Q: The target is the tail fiber assembly protein from Serratia.

Target sequence: MKTMKSLGVYVPEEPKLGAGVLYLKCESGQDWYDSQSEFMPDSMKIAFNQAGVICCASVDISMLWPINMSVAEIPKTDVPNGFYPDGSWFYDGSIIYQNKAIVVENERSERNAFATEIITPLQDAVDSGISTPDEEAKLLEWKKYRALLSRVDAGQDEISWPDQPVV

Starting minibinder sequence: SAEEKFKIAKEIVEGFKKNGKGRSDFKKALEELEKIKVKEPADKQQILIILQELNDEFPERYAKRQ

Predicted structure:
């Protein structure tokens, strides 16, 4: 299985592709375009940064543009179920694994952002003195929900999400 | 045309930057970008550069929460 470490932009002595094409070279001096044929056709190819976060993945090597990243290929049978390069998946030099705390943090952030969109105009109505009793009650419910979201512990095995109020 | 495809790709990325709120929006944007096909090597590289803007945007946002 092939690996290319730390691909960066360079100017080849004799560019072989058309005008406007940028070239990448890995640490060992191999050109990205020349190296693509050395990858197995049916493996999963991953591009990952120095933190090990998988940023791109494809069976088709030509779909990767791994500028400032490393590339590895993994047998398809070793790709975990549900793998998708959404920022929660890492490569440690041997295996692809997921940091599930990141998944929970992302969901918490999405729920919090939605609650904030609801809260903001309700809070403005209260602050400006034009709120109705229903708006004040709704504001309290959504503020409680958002506060409970902040208490969700992404490190727990089982996540208990607070119930979302009626929109 | 390739120029029309670049415009579509850039609109997808800008839409996510402005309105995207998480993993499901990122996944949708990525899937739409991956559907864009072009023939010439320089045009393909341009699509991949635009796709990389999306890939940089999402992991950076969420990796910093560790």
């Amino acid at each position: 299985m092939k690996t290319m470490k730390s691909l960066g932009v360079y100017v080849p002595e004799e560019p072989k592709l058309g005008a406007g094409v940028l070239y990448l070279k890995c640490e060992s001096g191999q050109d990205w375009y020349d190296s693509q044929s050395e990858f197995m056709p049916d493996s999963m190819k991953i591009a990952f940064n120095q933190a090990g976060v998988i940023c791109c993945a494809s069976v088709d090597i030509s779909m990767l543009w791994p500028i400032n990243m490393s590339v590895a290929e993994i047998p398809k049978t070793d790709v975990p179920n549900g793998f998708y390069p959404d920022g929660s998946w890492f490569y440690d030099g041997s295996i692809i694994y997921q940091n599930k705390a990141i998944v929970v943090e992302n969901e918490r952030s999405e729920r919090n952002a939605f609650a904030t969109e609801i809260i903001t105009p309700l809070q403005d109505a209260v602050d400006s003195g034009i709120s109705t009793p229903d708006e004040e009650a709704k504001l309290l419910e959504w503020k409680k929900y958002r506060a409970l979201l902040s208490r969700v512990d992404a490190g727990q095995d089982e996540i208990s999400w607070p119930d979302q109020p009626v929109v | 045309s390739a120029e029309e495809k670049f415009k579509i790709a850039k609109e997808i990325v800008e839409g996510f930057k402005k309105n995207g709120k998480g993993r499901s929006d990122f996944k949708k944007a990525l899937e739409e970008l991956e559907k864009i096909k072009v023939k010439e090597p320089a045009d393909k590289q341009q699509i991949l550069i635009i796709l990389q803007e999306l890939n940089d945007e999402f992991p950076e946002r969420y990796a910093k929460r560790q």

All structures and binding effects here are computed predictions, with no experimental test behind them.

What does p.Pro59Leu do to the starting binder, our initial reference?

A: Predicted affinity rises, and this variant becomes the reference. Pro59, in the binder's third helix, only grazes target Val53 and Gly87, whereas leucine packs against target Cys55. Leucine probably offers more nonpolar reach, and it also suits a helix better than proline.

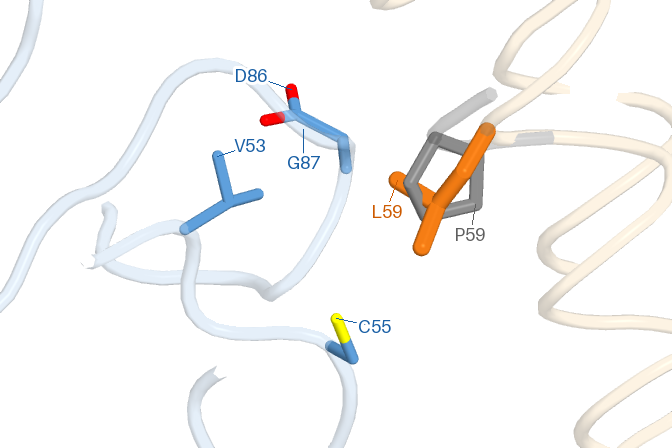
The p.Pro59Leu site, with the old side chain gray, the new one orange, and target Val53, Cys55, Asp86 and Gly87 blue. Dashes in these pictures mark polar contacts in a single prediction; the text follows the consensus of the predictions, so the two can differ.

Q: What about p.Arg23His/p.Phe58Ile?

A: The pair is predicted to impair binding and is dropped. In binder helix 2, histidine replaces Arg23's salt bridge to target Asp86 with a hydrogen bond and adds contact with target Asn106. In helix 3, isoleucine hardly reaches the same aspartate, against which Phe58 rests. Either change could be responsible.

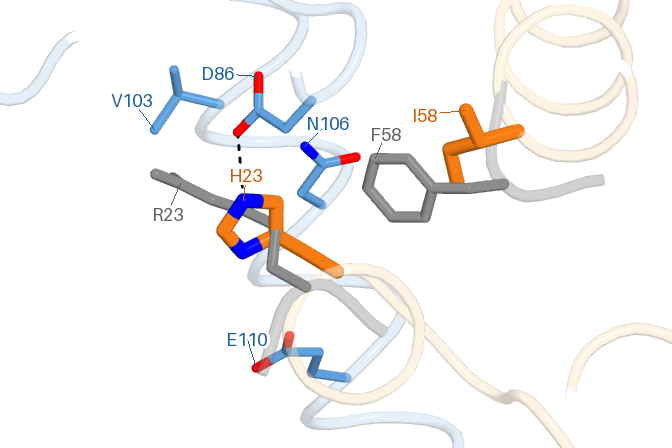
The p.Arg23His/p.Phe58Ile edits with target Asp86, Asn106 and Glu110.

Q: How does p.Gln45Tyr fare?

A: Predicted affinity falls, so glutamine stays. From helix 3, Gln45 lies against target Val21, Leu22 and Trp65 and hydrogen-bonds to the target's Leu22 backbone and Tyr33. Tyrosine cannot be placed reliably, but a bulky ring plausibly fails to reproduce the amide's bonds.

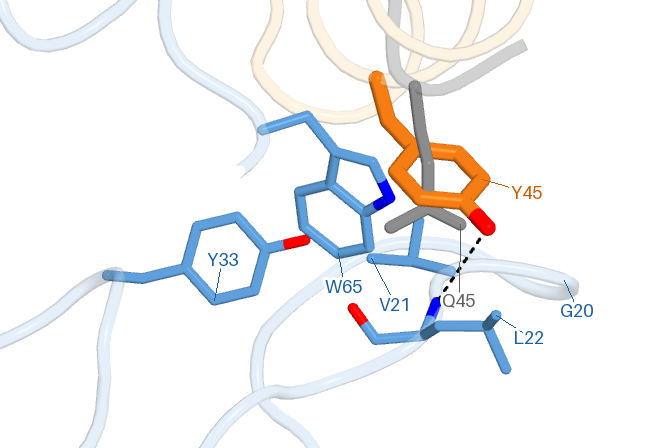
The p.Gln45Tyr edit among target Val21, Leu22, Tyr33 and Trp65.

Q: And p.Lys44Tyr/p.Arg65Lys, at opposite ends of helix 3?

A: This is expected to be a much weaker binder, and neither edit is kept. In the reference, Lys44 hydrogen-bonds to target Ser62, while Arg65 touches target Glu105 and hydrogen-bonds to target Ser109. The positions of both replacements are uncertain, so the loss cannot be assigned to either.

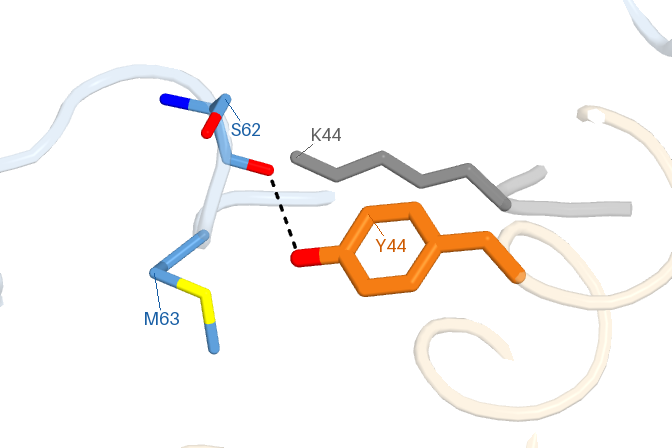
The p.Lys44Tyr edit beside target Ser62 and Met63.

Q: What happens with p.Glu34Arg in helix 2?

A: Predicted affinity is about the same, and the reference stands. Arginine settles against target Met63, which glutamate only brushes, but binder Leu48 loses contact with target Trp65. The gain and loss may offset each other.

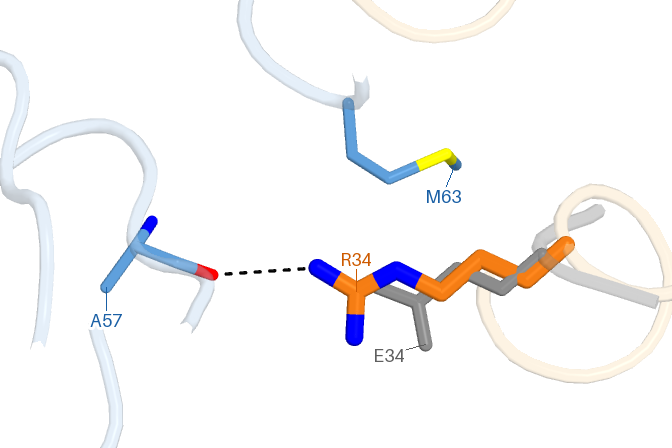
The p.Glu34Arg edit with target Ala57 and Met63.

Q: What comes of p.Phe6Ile/p.Asn55Arg?

A: The pair is predicted to improve binding, and both edits enter the reference. In helix 3, Asn55 scarcely meets target Cys55 and Cys56, while the longer arginine lies against Cys56 and hydrogen-bonds to the backbone of target Met63. Binder Ile49 gains contact with target Trp65, though binder Lys44 loses its packing against target Ser62.

Position 6, in helix 1, has no lasting target contact with either residue. Arginine is therefore the likelier contributor, but this trial does not separate them.

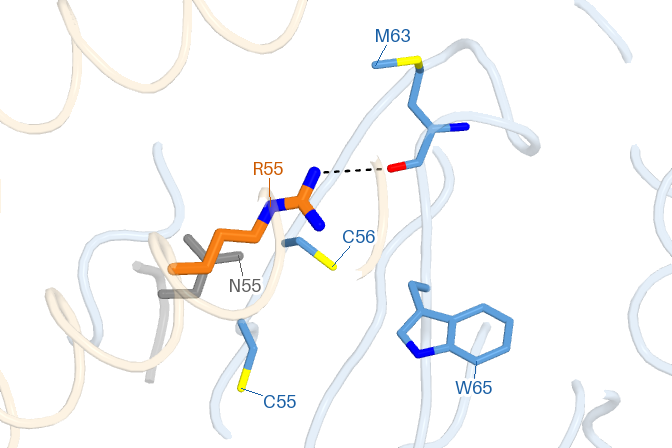
The p.Asn55Arg edit near target Cys55, Cys56 and Met63.

Q: What does p.Arg55Glu do at that position?

A: It lowers predicted affinity, so arginine remains. Glutamate only skims the two target cysteines and cannot donate a hydrogen bond to the target's Met63 backbone. Binder Ile49 also comes away from target Trp65. This suggests that arginine's reach or chemistry matters here.

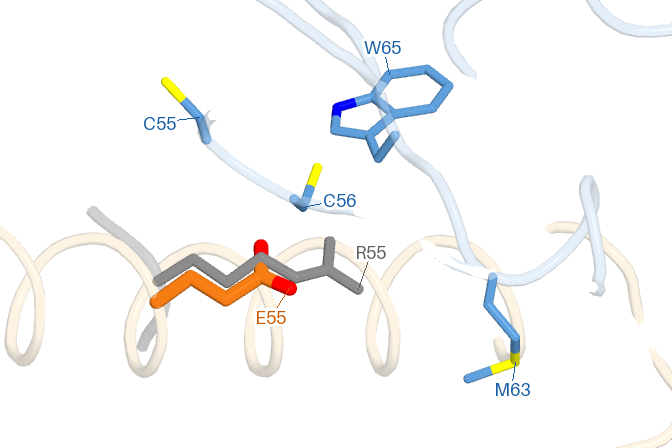
The p.Arg55Glu edit with target Cys55, Cys56, Met63 and Trp65.

Q: How does p.Glu34Trp/p.Arg65Lys compare?

A: A weaker binder is expected, and the pair is set aside. In this reference Glu34 already contacts target Met63, and tryptophan does the same. Arg65 forms a salt bridge with target Glu105, whereas lysine, despite its matching charge, holds no stable contact. The lost bridge may matter, but so may tryptophan's bulk.

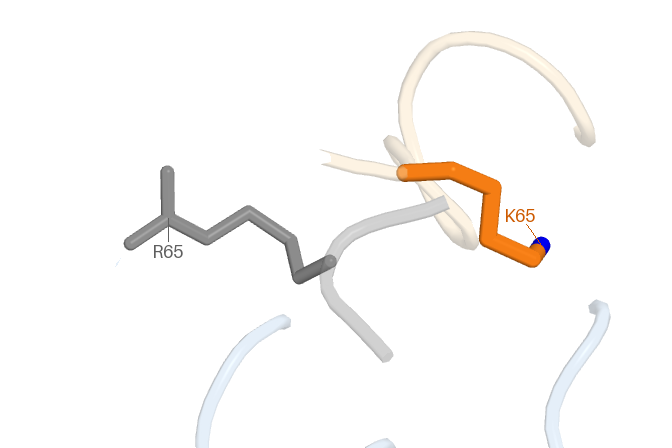
The p.Arg65Lys edit, with the old binder overlaid on the new pose and no target residue near enough to draw.

Q: What about p.Pro41Leu/p.Arg65Leu?

A: Predicted binding hardly changes, so the reference is retained. Early in helix 3, Leu41 extends proline's contact with target Leu17 to target Val21 and Tyr33. Leu65 gives up the salt bridge to target Glu105, and binder Glu34 leaves target Met63. Either these effects cancel or none matters much.

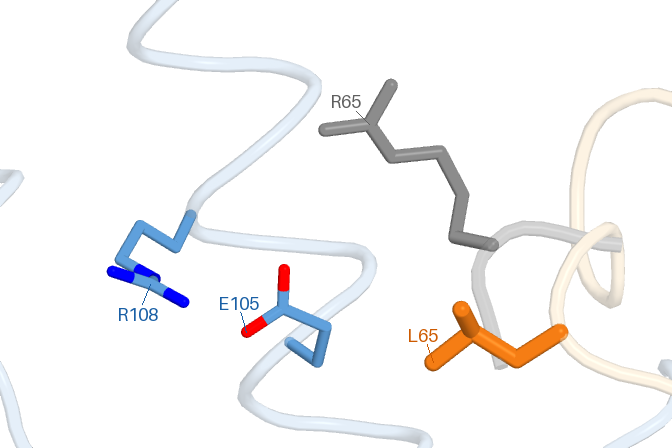
The p.Arg65Leu edit alongside target Glu105 and Arg108.

Q: What is the effect of p.Leu48Tyr in helix 3?

A: Predicted affinity falls sharply, and leucine stays. Leu48 sits against target Met63, while tyrosine lies against target Trp65 instead. Binder Lys44 loses its hydrogen bond to target Ser62, and binder Arg23 its contact with target Tyr84, although binder Gln66 picks up target Phe90. The larger ring seems to fit poorly and disturb distant contacts.

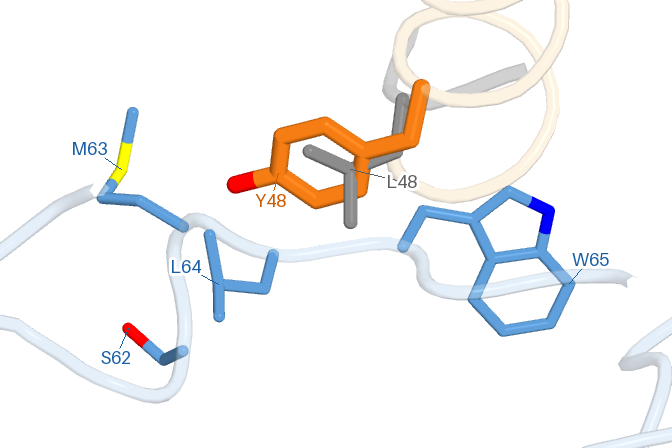
The p.Leu48Tyr edit facing target Ser62, Met63, Leu64 and Trp65.

Q: And p.Gln52Asn, one helical turn along?

A: This is expected to be a stronger binder and becomes the reference. Gln52 makes only glancing contact with target Cys56, Trp65 and Met69, whereas asparagine hydrogen-bonds to the Trp65 backbone. Binder Lys44 regains packing against target Ser62, while binder Ile49 loses Trp65. The shorter side chain may fit more easily beside this target loop.

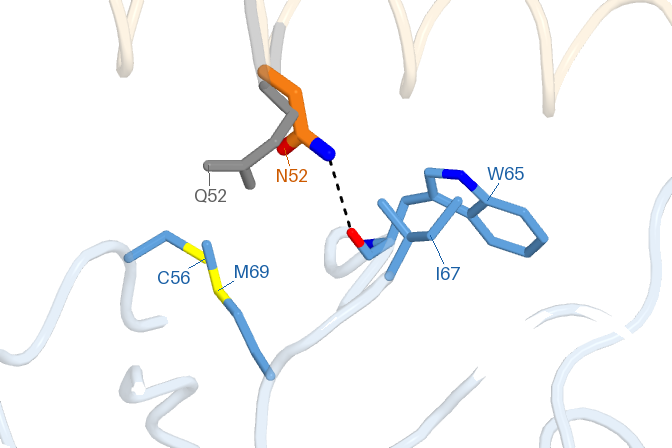
The p.Gln52Asn edit with target Cys56, Trp65, Ile67 and Met69.

Q: How does p.Lys27Gln/p.Arg55Gln turn out?

A: It is predicted to impair binding severely and is not carried forward. In helix 2, Gln27 loses lysine's contact with target Tyr84, while Gln55 meets target Cys55 in place of Cys56. The whole binder shifts: its Arg23 and Phe26 also leave Tyr84, and the salt bridge to target Asp86 breaks, though its Asn52 gains packing against target Trp65. Two long, positive side chains go at once, so their shares of the loss are unknown.

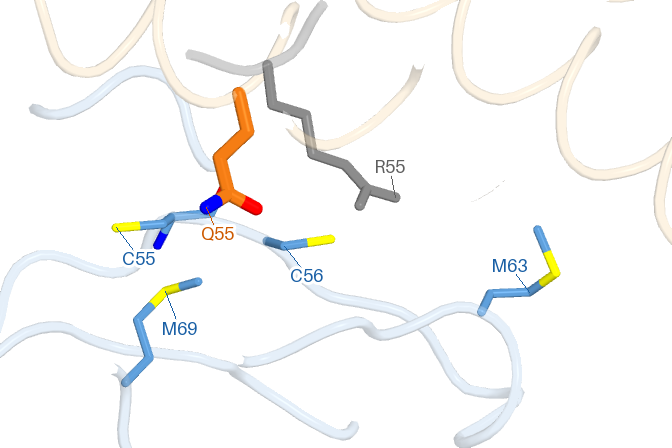
The p.Arg55Gln edit near target Cys55, Cys56, Met63 and Met69.

Q: What does p.Leu51Met do?

A: Predicted affinity rises, and the edit joins the reference. From helix 3, leucine hardly reaches target Met63, while the longer, flexible methionine nestles against it, a plausible source of the gain. Other contacts rearrange too: binder Lys21 gains a salt bridge to target Glu117 and binder Arg65 a hydrogen bond to target Ser109, while binder Leu59 and Tyr62 withdraw from target Asp86.

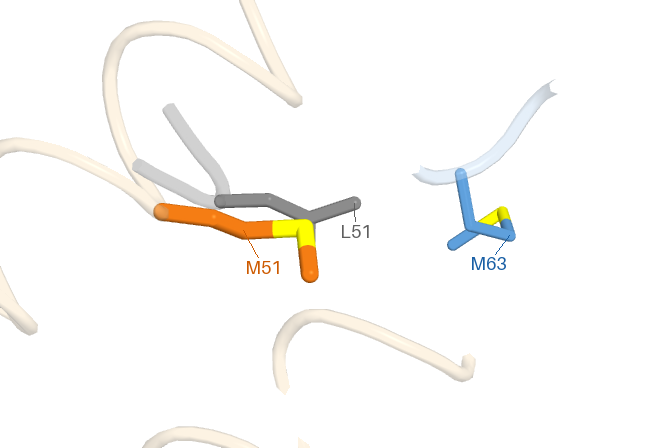
The p.Leu51Met edit beside target Met63.

Q: What about p.Ala42Leu/p.Leu48Asp, both in helix 3?

A: The variant is expected to bind more weakly, so both edits are dropped. Leu42 adds packing against target Gly20 and Val21. Asp48 keeps leucine's contact with target Trp65 but loses target Met63, and binder Lys44 again loses its hydrogen bond to target Ser62. A charge on this nonpolar patch is the likely problem, though it is not tested alone.

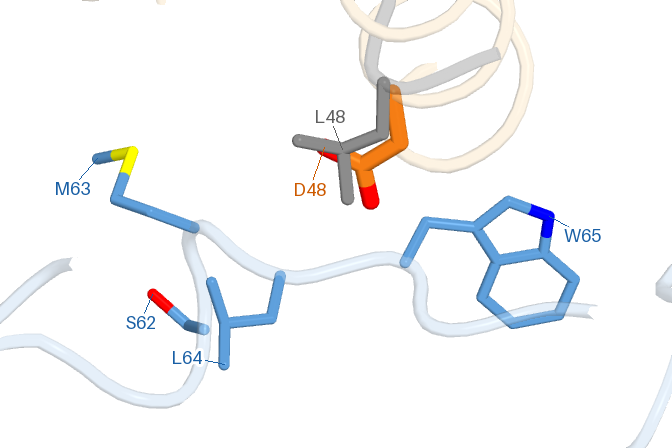
The p.Leu48Asp edit with target Ser62, Met63 and Trp65.

Q: How does p.Pro41Leu behave by itself?

A: Predicted affinity stays roughly level, and proline is kept. Leucine again covers target Leu17, Val21 and Tyr33, and binder Ala63 gains contact with target Gly87. Extra nonpolar contact at position 41 apparently adds little.

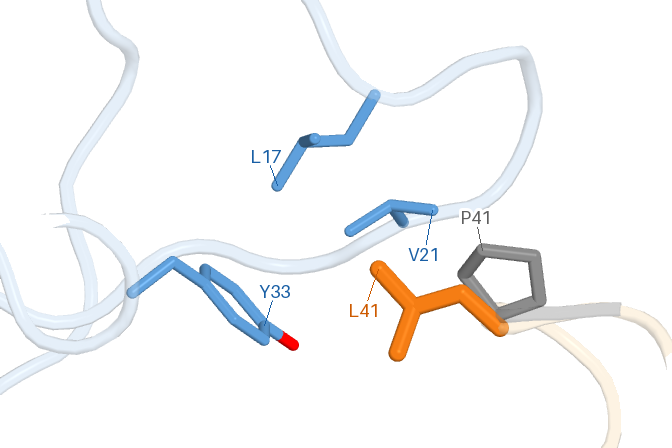
The p.Pro41Leu edit among target Leu17, Val21 and Tyr33.

Q: And p.Ala42Glu next door?

A: No clear change in binding is predicted, so alanine remains. Glutamate rests against target Gly20, in a loop that alanine only grazes, but forms no salt bridge. The position seems to tolerate a charge without benefiting from it.

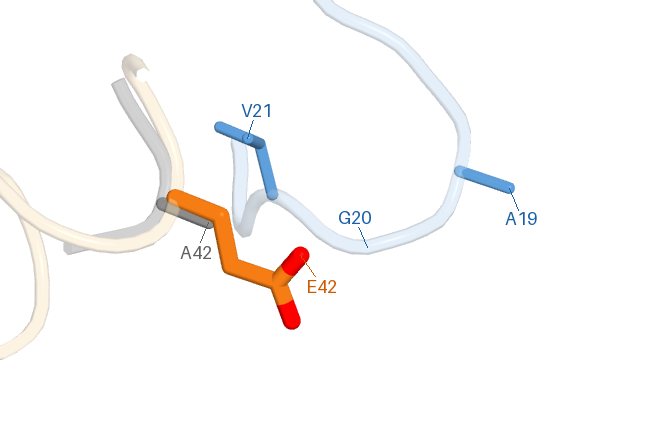
The p.Ala42Glu edit beside target Ala19, Gly20 and Val21.

Q: What happens with p.Tyr62Val, late in helix 3?

A: The edit is predicted to improve binding and is adopted. Tyrosine lightly touches target Asn106, and valine makes only faint contacts with target Asp86, Gly87, Ile102 and Asn106, so local contacts do not explain the result. Elsewhere, binder Ser24 gains hydrogen bonds to target Glu110, and binder Lys21 meets target Ala113. Removing bulk may let the binder settle against that target helix.

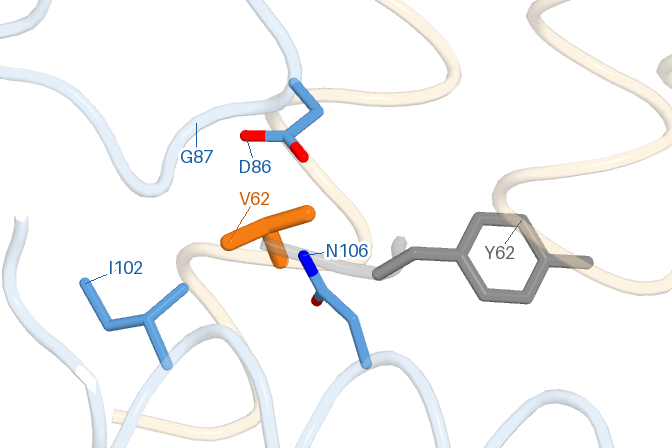
The p.Tyr62Val edit with target Asp86, Gly87, Ile102 and Asn106, the old binder overlaid on the new pose.

Q: How does p.Lys27Tyr fare?

A: It is expected to bind about as well as the reference, which keeps lysine. Both side chains lie against target Tyr84, suggesting that this contact needs no positive charge. Binder Arg23 switches its salt bridge from target Asp86 to Glu107 and bonds to target Glu110 as binder Ser24 lets go of it.

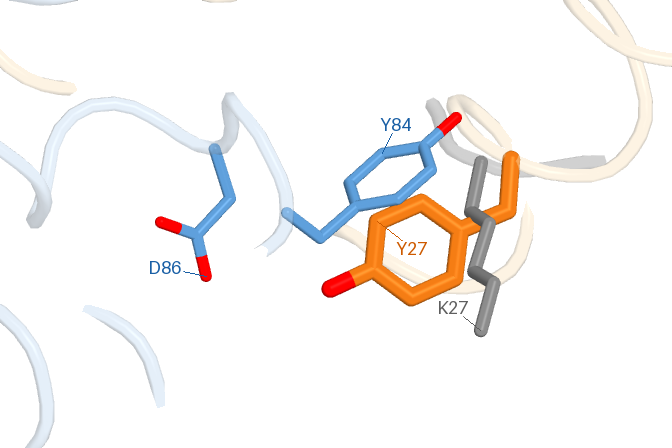
The p.Lys27Tyr edit near target Tyr84 and Asp86.

Q: What does p.Asn52Asp do?

A: Predicted affinity is essentially unchanged, and asparagine stays. Aspartate loses the hydrogen bond to the target's Trp65 backbone, while binder Val62 gains contact with target Gly87. That bond thus appears dispensable, and short length may be what sets both residues apart from glutamine.

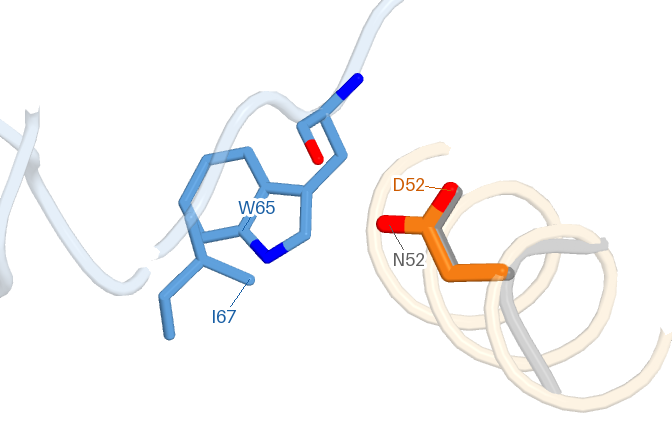
The p.Asn52Asp edit with target Trp65 and Ile67.

Q: Which design is best overall?

A: The one carrying p.Phe6Ile/p.Leu51Met/p.Gln52Asn/p.Asn55Arg/p.Pro59Leu/p.Tyr62Val. It is expected to be a much stronger binder than the start, and its interface is modeled with confidence.

Its sequence: SAEEKIKIAKEIVEGFKKNGKGRSDFKKALEELEKIKVKEPADKQQILIIMNELRDEFLERVAKRQ

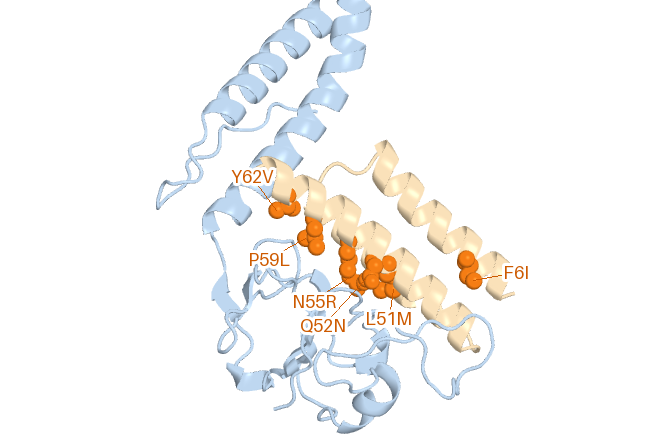
The whole final complex, with the target pale blue, the binder pale orange and side chains that differ from the start as orange spheres.

Q: What does this target want from a binder?

A: The predictions favor an interface carried mainly by binder helix 3, with side chains of well-matched size. Nonpolar Leu48 and Met51 cover target Met63, Leu48 also meets target Trp65, and Leu59 reaches target Cys55. Among polar binder residues, they favor Gln45 for its hydrogen bonds to target Leu22 and Tyr33, a short side chain at 52, and a long arginine at 55 against target Cys56. At binder position 62, compact valine is preferred to tyrosine.

The best design also keeps binder Lys44 on target Ser62, binder Arg23 and Phe58 on target Asp86, and binder Lys27 on target Tyr84, where tyrosine serves too. The case for these contacts rests on paired edits, so it is less certain.

The predictions argue against tyrosine at binder position 45 or 48, glutamate at 55 and probably aspartate at 48. Added contact alone, as at binder positions 34, 41 and 42, brings no clear rise in predicted affinity.